Q: How can a nanobody grip a helical surface where acidic side chains lie among leucines, alanines and glycines? The target is a ferritin-like domain-containing protein from Acidobacteriota.

Target: MSQQPAESAESLNTLLRAELAAVVAYQRALRSLDGRLDDDSEQVVGFAAGHQQSVAALQGCIRTLGGVPAARPGTPWSSFILLRDELSVQQLLDAEECGLADYEASLPSFDGEVRELVELELIPRQRQHVTALSRILIDICGV

Starting nanobody: QVQLVESGGGLVQPGRSLRLSCAASGYTFRIPSMAWYRQAPGKQRELVASIYSYAPPIYADSVKGRFTISRDNGKNTVYLQMNSLKPEDTAVYYCNVNGSDYWGQGTQVTVSS

In silico complex, binder last:
Amino acid sequence: MSQQPAESAESLNTLLRAELAAVVAYQRALRSLDGRLDDDSEQVVGFAAGHQQSVAALQGCIRTLGGVPAARPGTPWSSFILLRDELSVQQLLDAEECGLADYEASLPSFDGEVRELVELELIPRQRQHVTALSRILIDICGV
Amino acid sequence: QVQLVESGGGLVQPGRSLRLSCAASGYTFRIPSMAWYRQAPGKQRELVASIYSYAPPIYADSVKGRFTISRDNGKNTVYLQMNSLKPEDTAVYYCNVNGSDYWGQGTQVTVSS
């Protein structure tokens, strides 16, 4: 039924590795935006900050469970974004959608406070990033 | 499921104080990371303060030293204590689960002689 703390910490570490990859991806994306002051750049800064908050939340939760937070990025899917020097809005959106799918797939494995964190804080943040990036992409392509 | 309700707004004279509340329902164990935003007529919504589960609060430069964000874990409520209010603080104040589409309906703060 519910996972033992060690199993929950390992599942959360898989999510944390993906979030660490997202932090790297957004650092690279922000380098290409250096010196720009438009609305899209400000949103990307916000998404980057959001992933740093998710890293901190996952690290805190893992430590509370007695686990050791992962230090390095890495899931097979999210690793493709680490091979690129620059990332397009479409690539960021693809990565965010994969991250959201990973959160949603893991949700049934969690209960109690861990489930509440994932379901009611981490997933809504990820979903908002997907929605916002989708709108940015539509604006670029549809105008 | 998740609902946010702001309260505590009103009309006050410059230099006075107000305390805004954001009651969050749908959470059993703890309030998530939360932010207060404000929007004056004809302006874009701007961040005022954020409170985090695992990091210190952040404040906009325009309110630093005057406003304090806090939470009451037992009441599922986040507060914004607004001291030394100025006319430029006039706006509708919204609470938000940080980085999400969960927003309250807003509470009006008017600072006027």

A: It has to cover nonpolar patches without burying carboxylates unpaired. The structures and binding outcomes here are all computed, not measured. Numbering is sequential along each chain, not by an antibody scheme.

Q: How does S33T, in the binder's CDR1, affect recognition?

A: The starting nanobody has no reliable docked position, so Ser33 has no known partners. Predicted recognition suffers. The threonine mutant is equally hard to place, leaving the cause unclear.

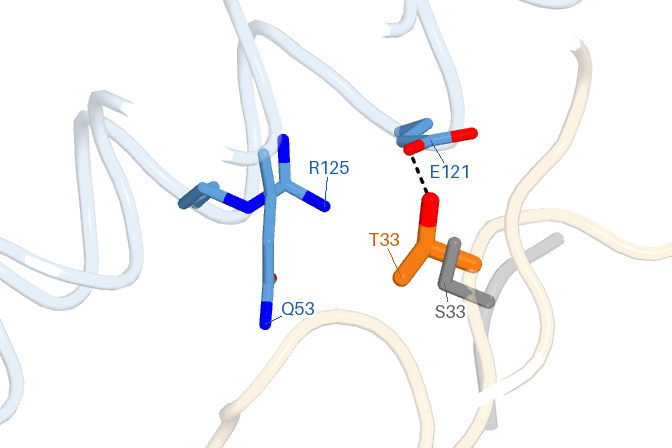
S33T near target Gln53, Glu121 and Arg125, with the old side chain gray, the new one orange and target residues blue. In every panel, a dashed line is a polar contact in that particular model; the text goes by what most predictions agree on, which may be fewer bonds.

Q: Would S100A, in CDR3, strengthen the grip?

A: Ser100 has no established contacts either. No, the modelled grip weakens. A hydroxyl is gone, but without a trustworthy complex its role is unknown.

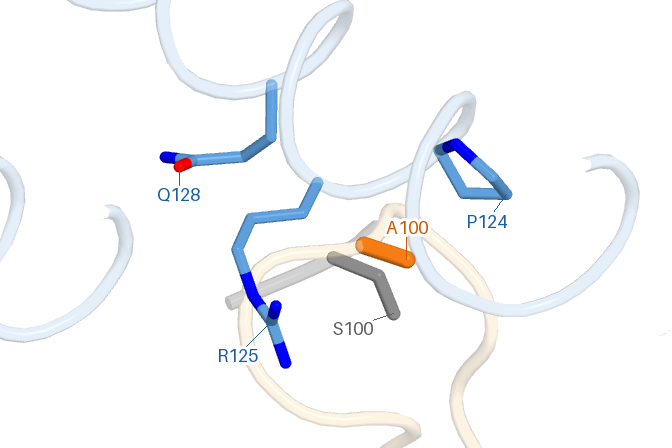
S100A with target Pro124, Arg125 and Gln128.

Q: What happens to binding with Y54T, in CDR2?

A: Tyr54's partners are also uncertain. Predicted binding goes down. Trading the ring for a short, branched side chain leaves the docking unresolved.

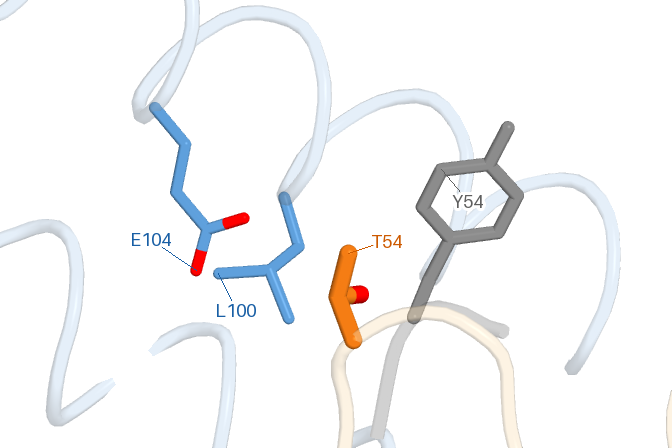
Y54T with target Leu100 and Glu104.

Q: Is T28L, in CDR1, a poorer binder than the parent sequence?

A: Thr28 cannot yet be assigned contacts. Yes, it is predicted to be poorer, again with no dependable structure to explain why. The starting sequence remains the parent.

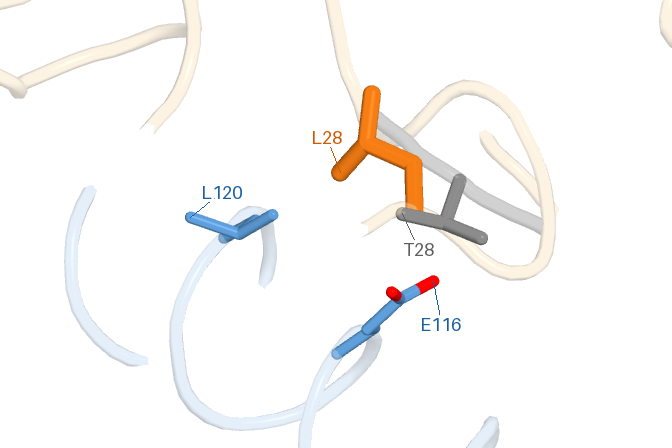
T28L with target Glu116 and Leu120.

Q: Is P32I, also in CDR1, tolerated without loss of affinity?

A: Pro32 has no identifiable partner. Yes, and predicted affinity improves greatly. A credible complex appears, with Ile32 against target Leu120. Removing proline frees a backbone NH and relaxes the loop's geometry, which may matter as much as the hydrophobic contact. This mutant becomes the parent sequence.

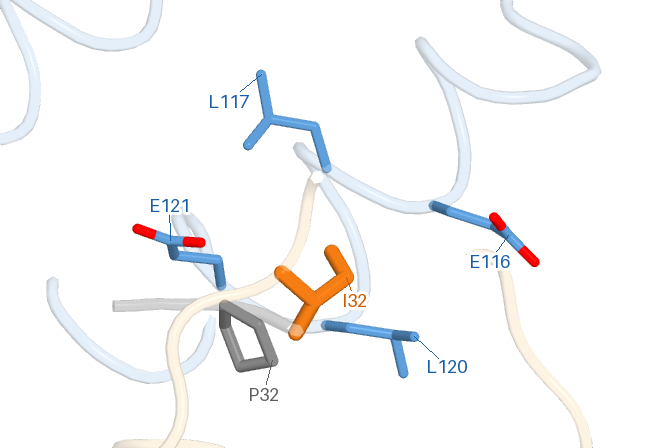
P32I with target Glu116, Leu117, Leu120 and Glu121.

Q: Is Y54N worth synthesizing for tighter binding?

A: Tyr54 now rests against target Gln53, Ala56, Ala57 and Glu121, and hydrogen-bonds to Glu121 and Arg125. Yes, tighter binding is predicted, and Y54N is kept. The nanobody shifts: Asn54 meets target Gly60 and Arg63, with a backbone hydrogen bond to the latter. Binder Ile31 gains target Cys61 and Leu117, while Ile32 gains Glu116. The new seating may explain the benefit; shrinking this residue to threonine does not help the starting sequence.

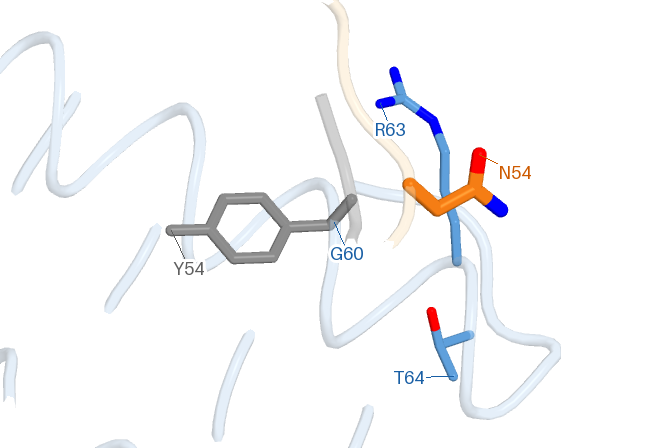
Y54N with target Gly60, Arg63 and Thr64.

Q: How does recognition respond to I32H together with N98H, in CDR3?

A: Ile32 touches target Glu116, Leu117 and Leu120, and Asn98 hydrogen-bonds to target Gln53. Predicted recognition improves greatly, and both substitutions carry forward. His32 keeps those neighbours and adds hydrogen bonds to Glu116 and Glu121. His98 lies against target Ala49 and makes a backbone hydrogen bond with Arg125. An imidazole plausibly suits leucines bordered by carboxylates, since it can both pack and donate hydrogen bonds, but the credit cannot be divided between the substitutions.

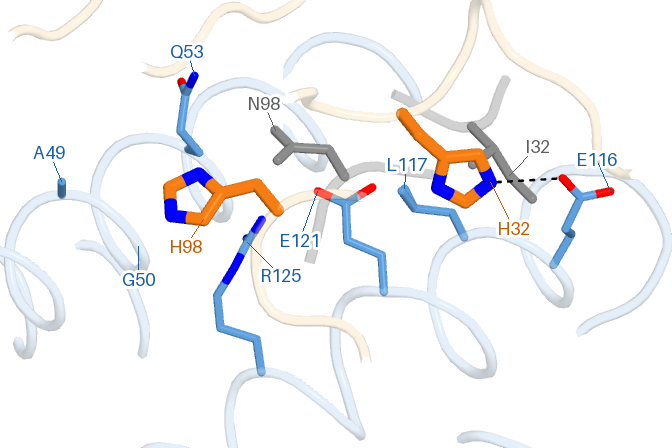
I32H and N98H with target Ala49, Gln53, Glu116, Leu117, Glu121 and Arg125.

Q: Would V97I, in CDR3, tighten the hold?

A: Val97 sits against target Leu120. No, predicted binding stays roughly where it is. Ile97 touches Glu121 instead, and binder Ser100 loses Leu120, so the extra carbon seems only to rearrange contacts. Valine stays.

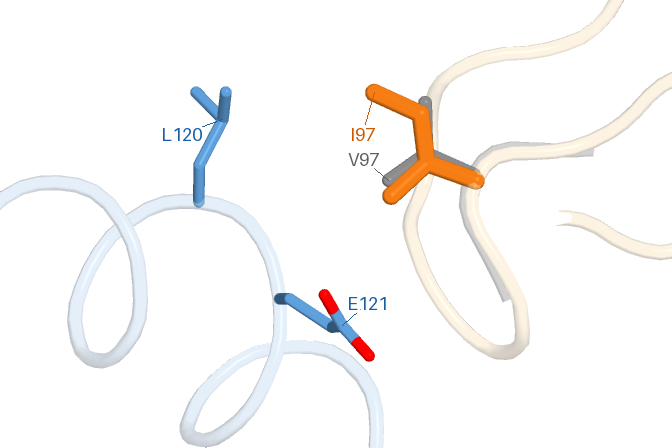
V97I with target Leu120 and Glu121.

Q: What happens to binding with G99P plus S100D?

A: Gly99 forms a main-chain hydrogen bond with the backbone of target Arg125, and Ser100 touches Leu120. Predicted binding falls sharply, and no convincing complex remains. Proline could disrupt the backbone pairing, while aspartate brings negative charge toward an acidic helix. Either or both may be responsible.

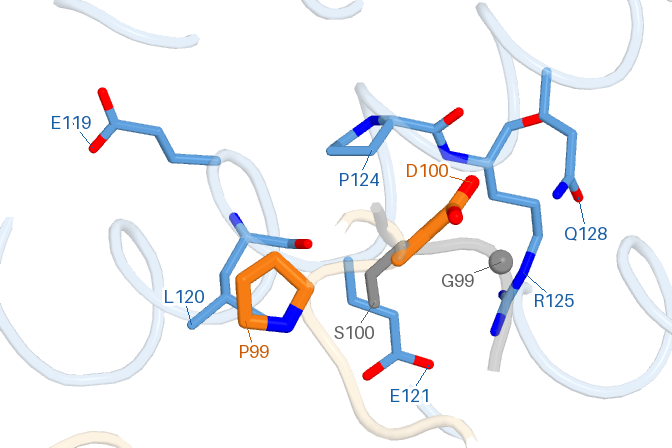
G99P and S100D with target Leu120, Glu121, Pro124 and Arg125.

Q: Does T28Y bind more poorly than the parent sequence?

A: Thr28 hydrogen-bonds to target Glu116 through both backbone and side chain. Yes, far more poorly in the prediction, and the docking becomes unreliable. Tyrosine probably cannot put its hydroxyl where threonine does. The earlier leucine mutant is also consistent with a preference for something small and polar.

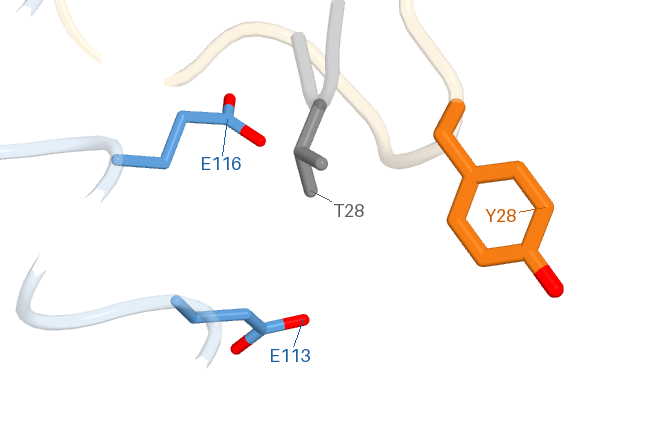
T28Y with target Glu113 and Glu116.

Q: Is S33G with Y102K, in CDR3, tolerated?

A: Ser33 touches target Gln53 and hydrogen-bonds to Glu121 through its hydroxyl and backbone; Tyr102 leans on Leu120. No, predicted affinity is lost. Gly33 keeps only the backbone bond, while Lys102 still reaches Leu120. Binder Val2 and Tyr27 gain that leucine as Val97 loses it. The missing hydroxyl is a plausible cause, though the lysine may contribute.

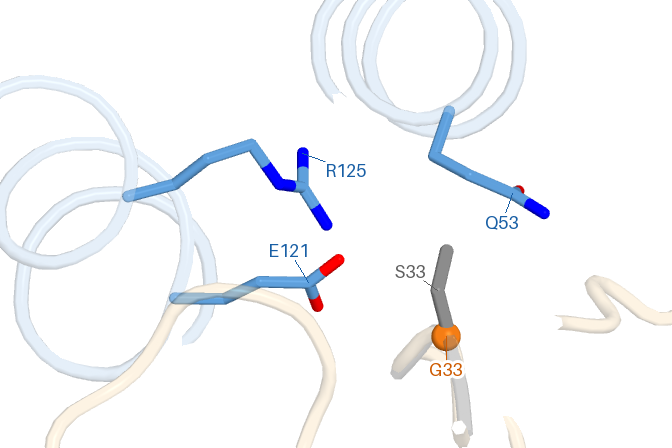
S33G with target Gln53, Glu121 and Arg125.

Q: Is Y52D, in CDR2, worth making for a tighter binder?

A: Tyr52 covers target Ala56 and Ala57. No, it is predicted to bind worse. Asp52 reaches only Ala56, and binder Val97 and Ser100 come off Leu120. A short, charged group is probably a poor substitute for a ring over two methyl groups.

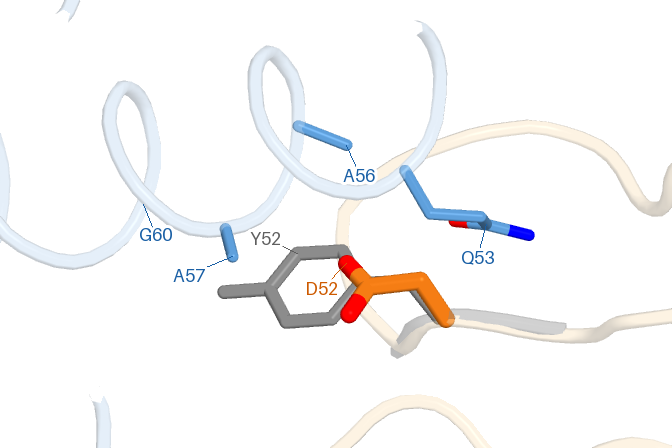
Y52D with target Gln53, Ala56, Ala57 and Gly60.

Q: What does Y27V, in CDR1, do to recognition?

A: Tyr27 only grazes target Glu116 and Leu120. Predicted recognition looks essentially the same. Valine is just as peripheral, and nearby contacts merely shuffle, suggesting that the ring contributes little. The parent sequence is unchanged.

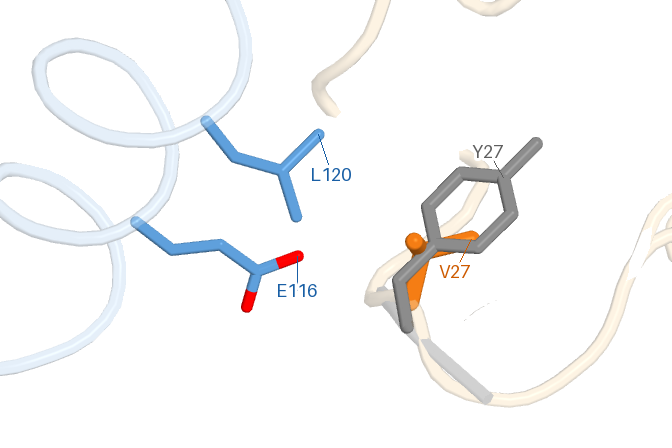
Y27V with target Glu116 and Leu120.

Q: Would H32P strengthen the grip?

A: His32 contacts target Leu117 and Leu120 and hydrogen-bonds to Glu116 and Glu121. No, the predicted grip weakens drastically, and the binder can no longer be placed with confidence. Proline cannot donate those bonds and may distort the loop. Asn54 and His98 do not compensate for its return.

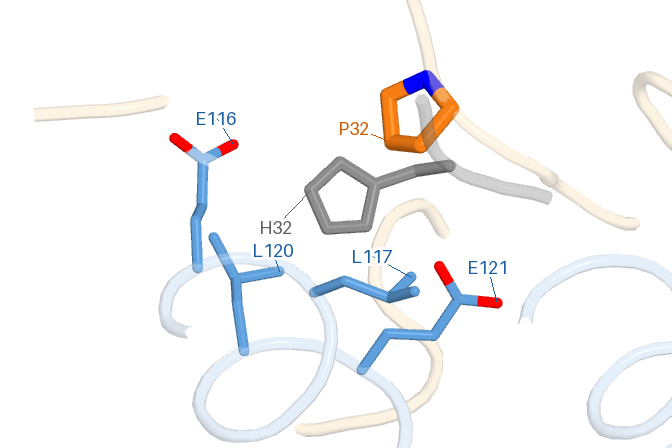
H32P with target Glu116, Leu117, Leu120 and Glu121.

Q: What becomes of binding with R30L, in CDR1, plus Y52R?

A: Arg30 forms a salt bridge with target Glu113, and Tyr52 lies over Ala56 and Ala57. Predicted binding drops steeply, with no reliable complex. Leucine cannot pair with the glutamate, and arginine, like aspartate, offers charge to a nonpolar patch. Their separate effects are unknown.

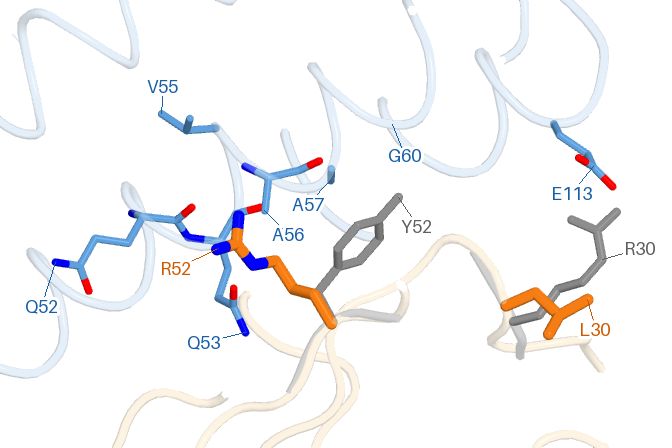
R30L and Y52R with target Gln53, Ala56, Ala57 and Glu113.

Q: Which design comes out best, and what does this target want?

A: The best carries P32H, Y54N and N98H, and is predicted to bind far better than the start, with a confidently modelled interface.

Its sequence: QVQLVESGGGLVQPGRSLRLSCAASGYTFRIHSMAWYRQAPGKQRELVASIYSNAPPIYADSVKGRFTISRDNGKNTVYLQMNSLKPEDTAVYYCNVHGSDYWGQGTQVTVSS

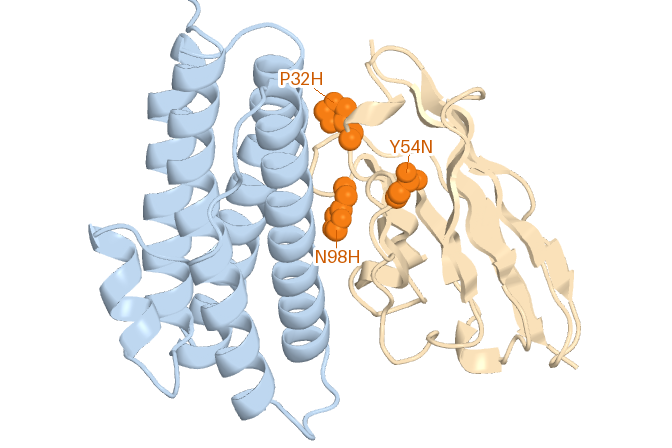
The final complex, with the target pale blue, the binder pale orange and side chains that differ from the start as orange spheres.

The predictions favor a CDR1 that pairs with the target's glutamates: small hydroxyl residues at binder positions 28 and 33 for Glu116 and Glu121, arginine at 30 for Glu113, and histidine at 32, combining hydrogen bonds with packing against Leu117 and Leu120.

In CDR2 they favor an aromatic ring at 52 over the target's alanines, and asparagine over tyrosine at 54, although Asn54 has no direct contact in the final model. In CDR3, His98 and Gly99 make backbone hydrogen bonds with target Arg125, while Val97, Ser100 and Tyr102 gather around Leu120. Support for positions 30, 33, 98, 99 and 102 rests largely on contacts and paired substitutions. Positions 27 and 97 allow some latitude.

The predictions argue against proline at 32, bulk at 28, charge at 52, and proline at 99 combined with aspartate at 100.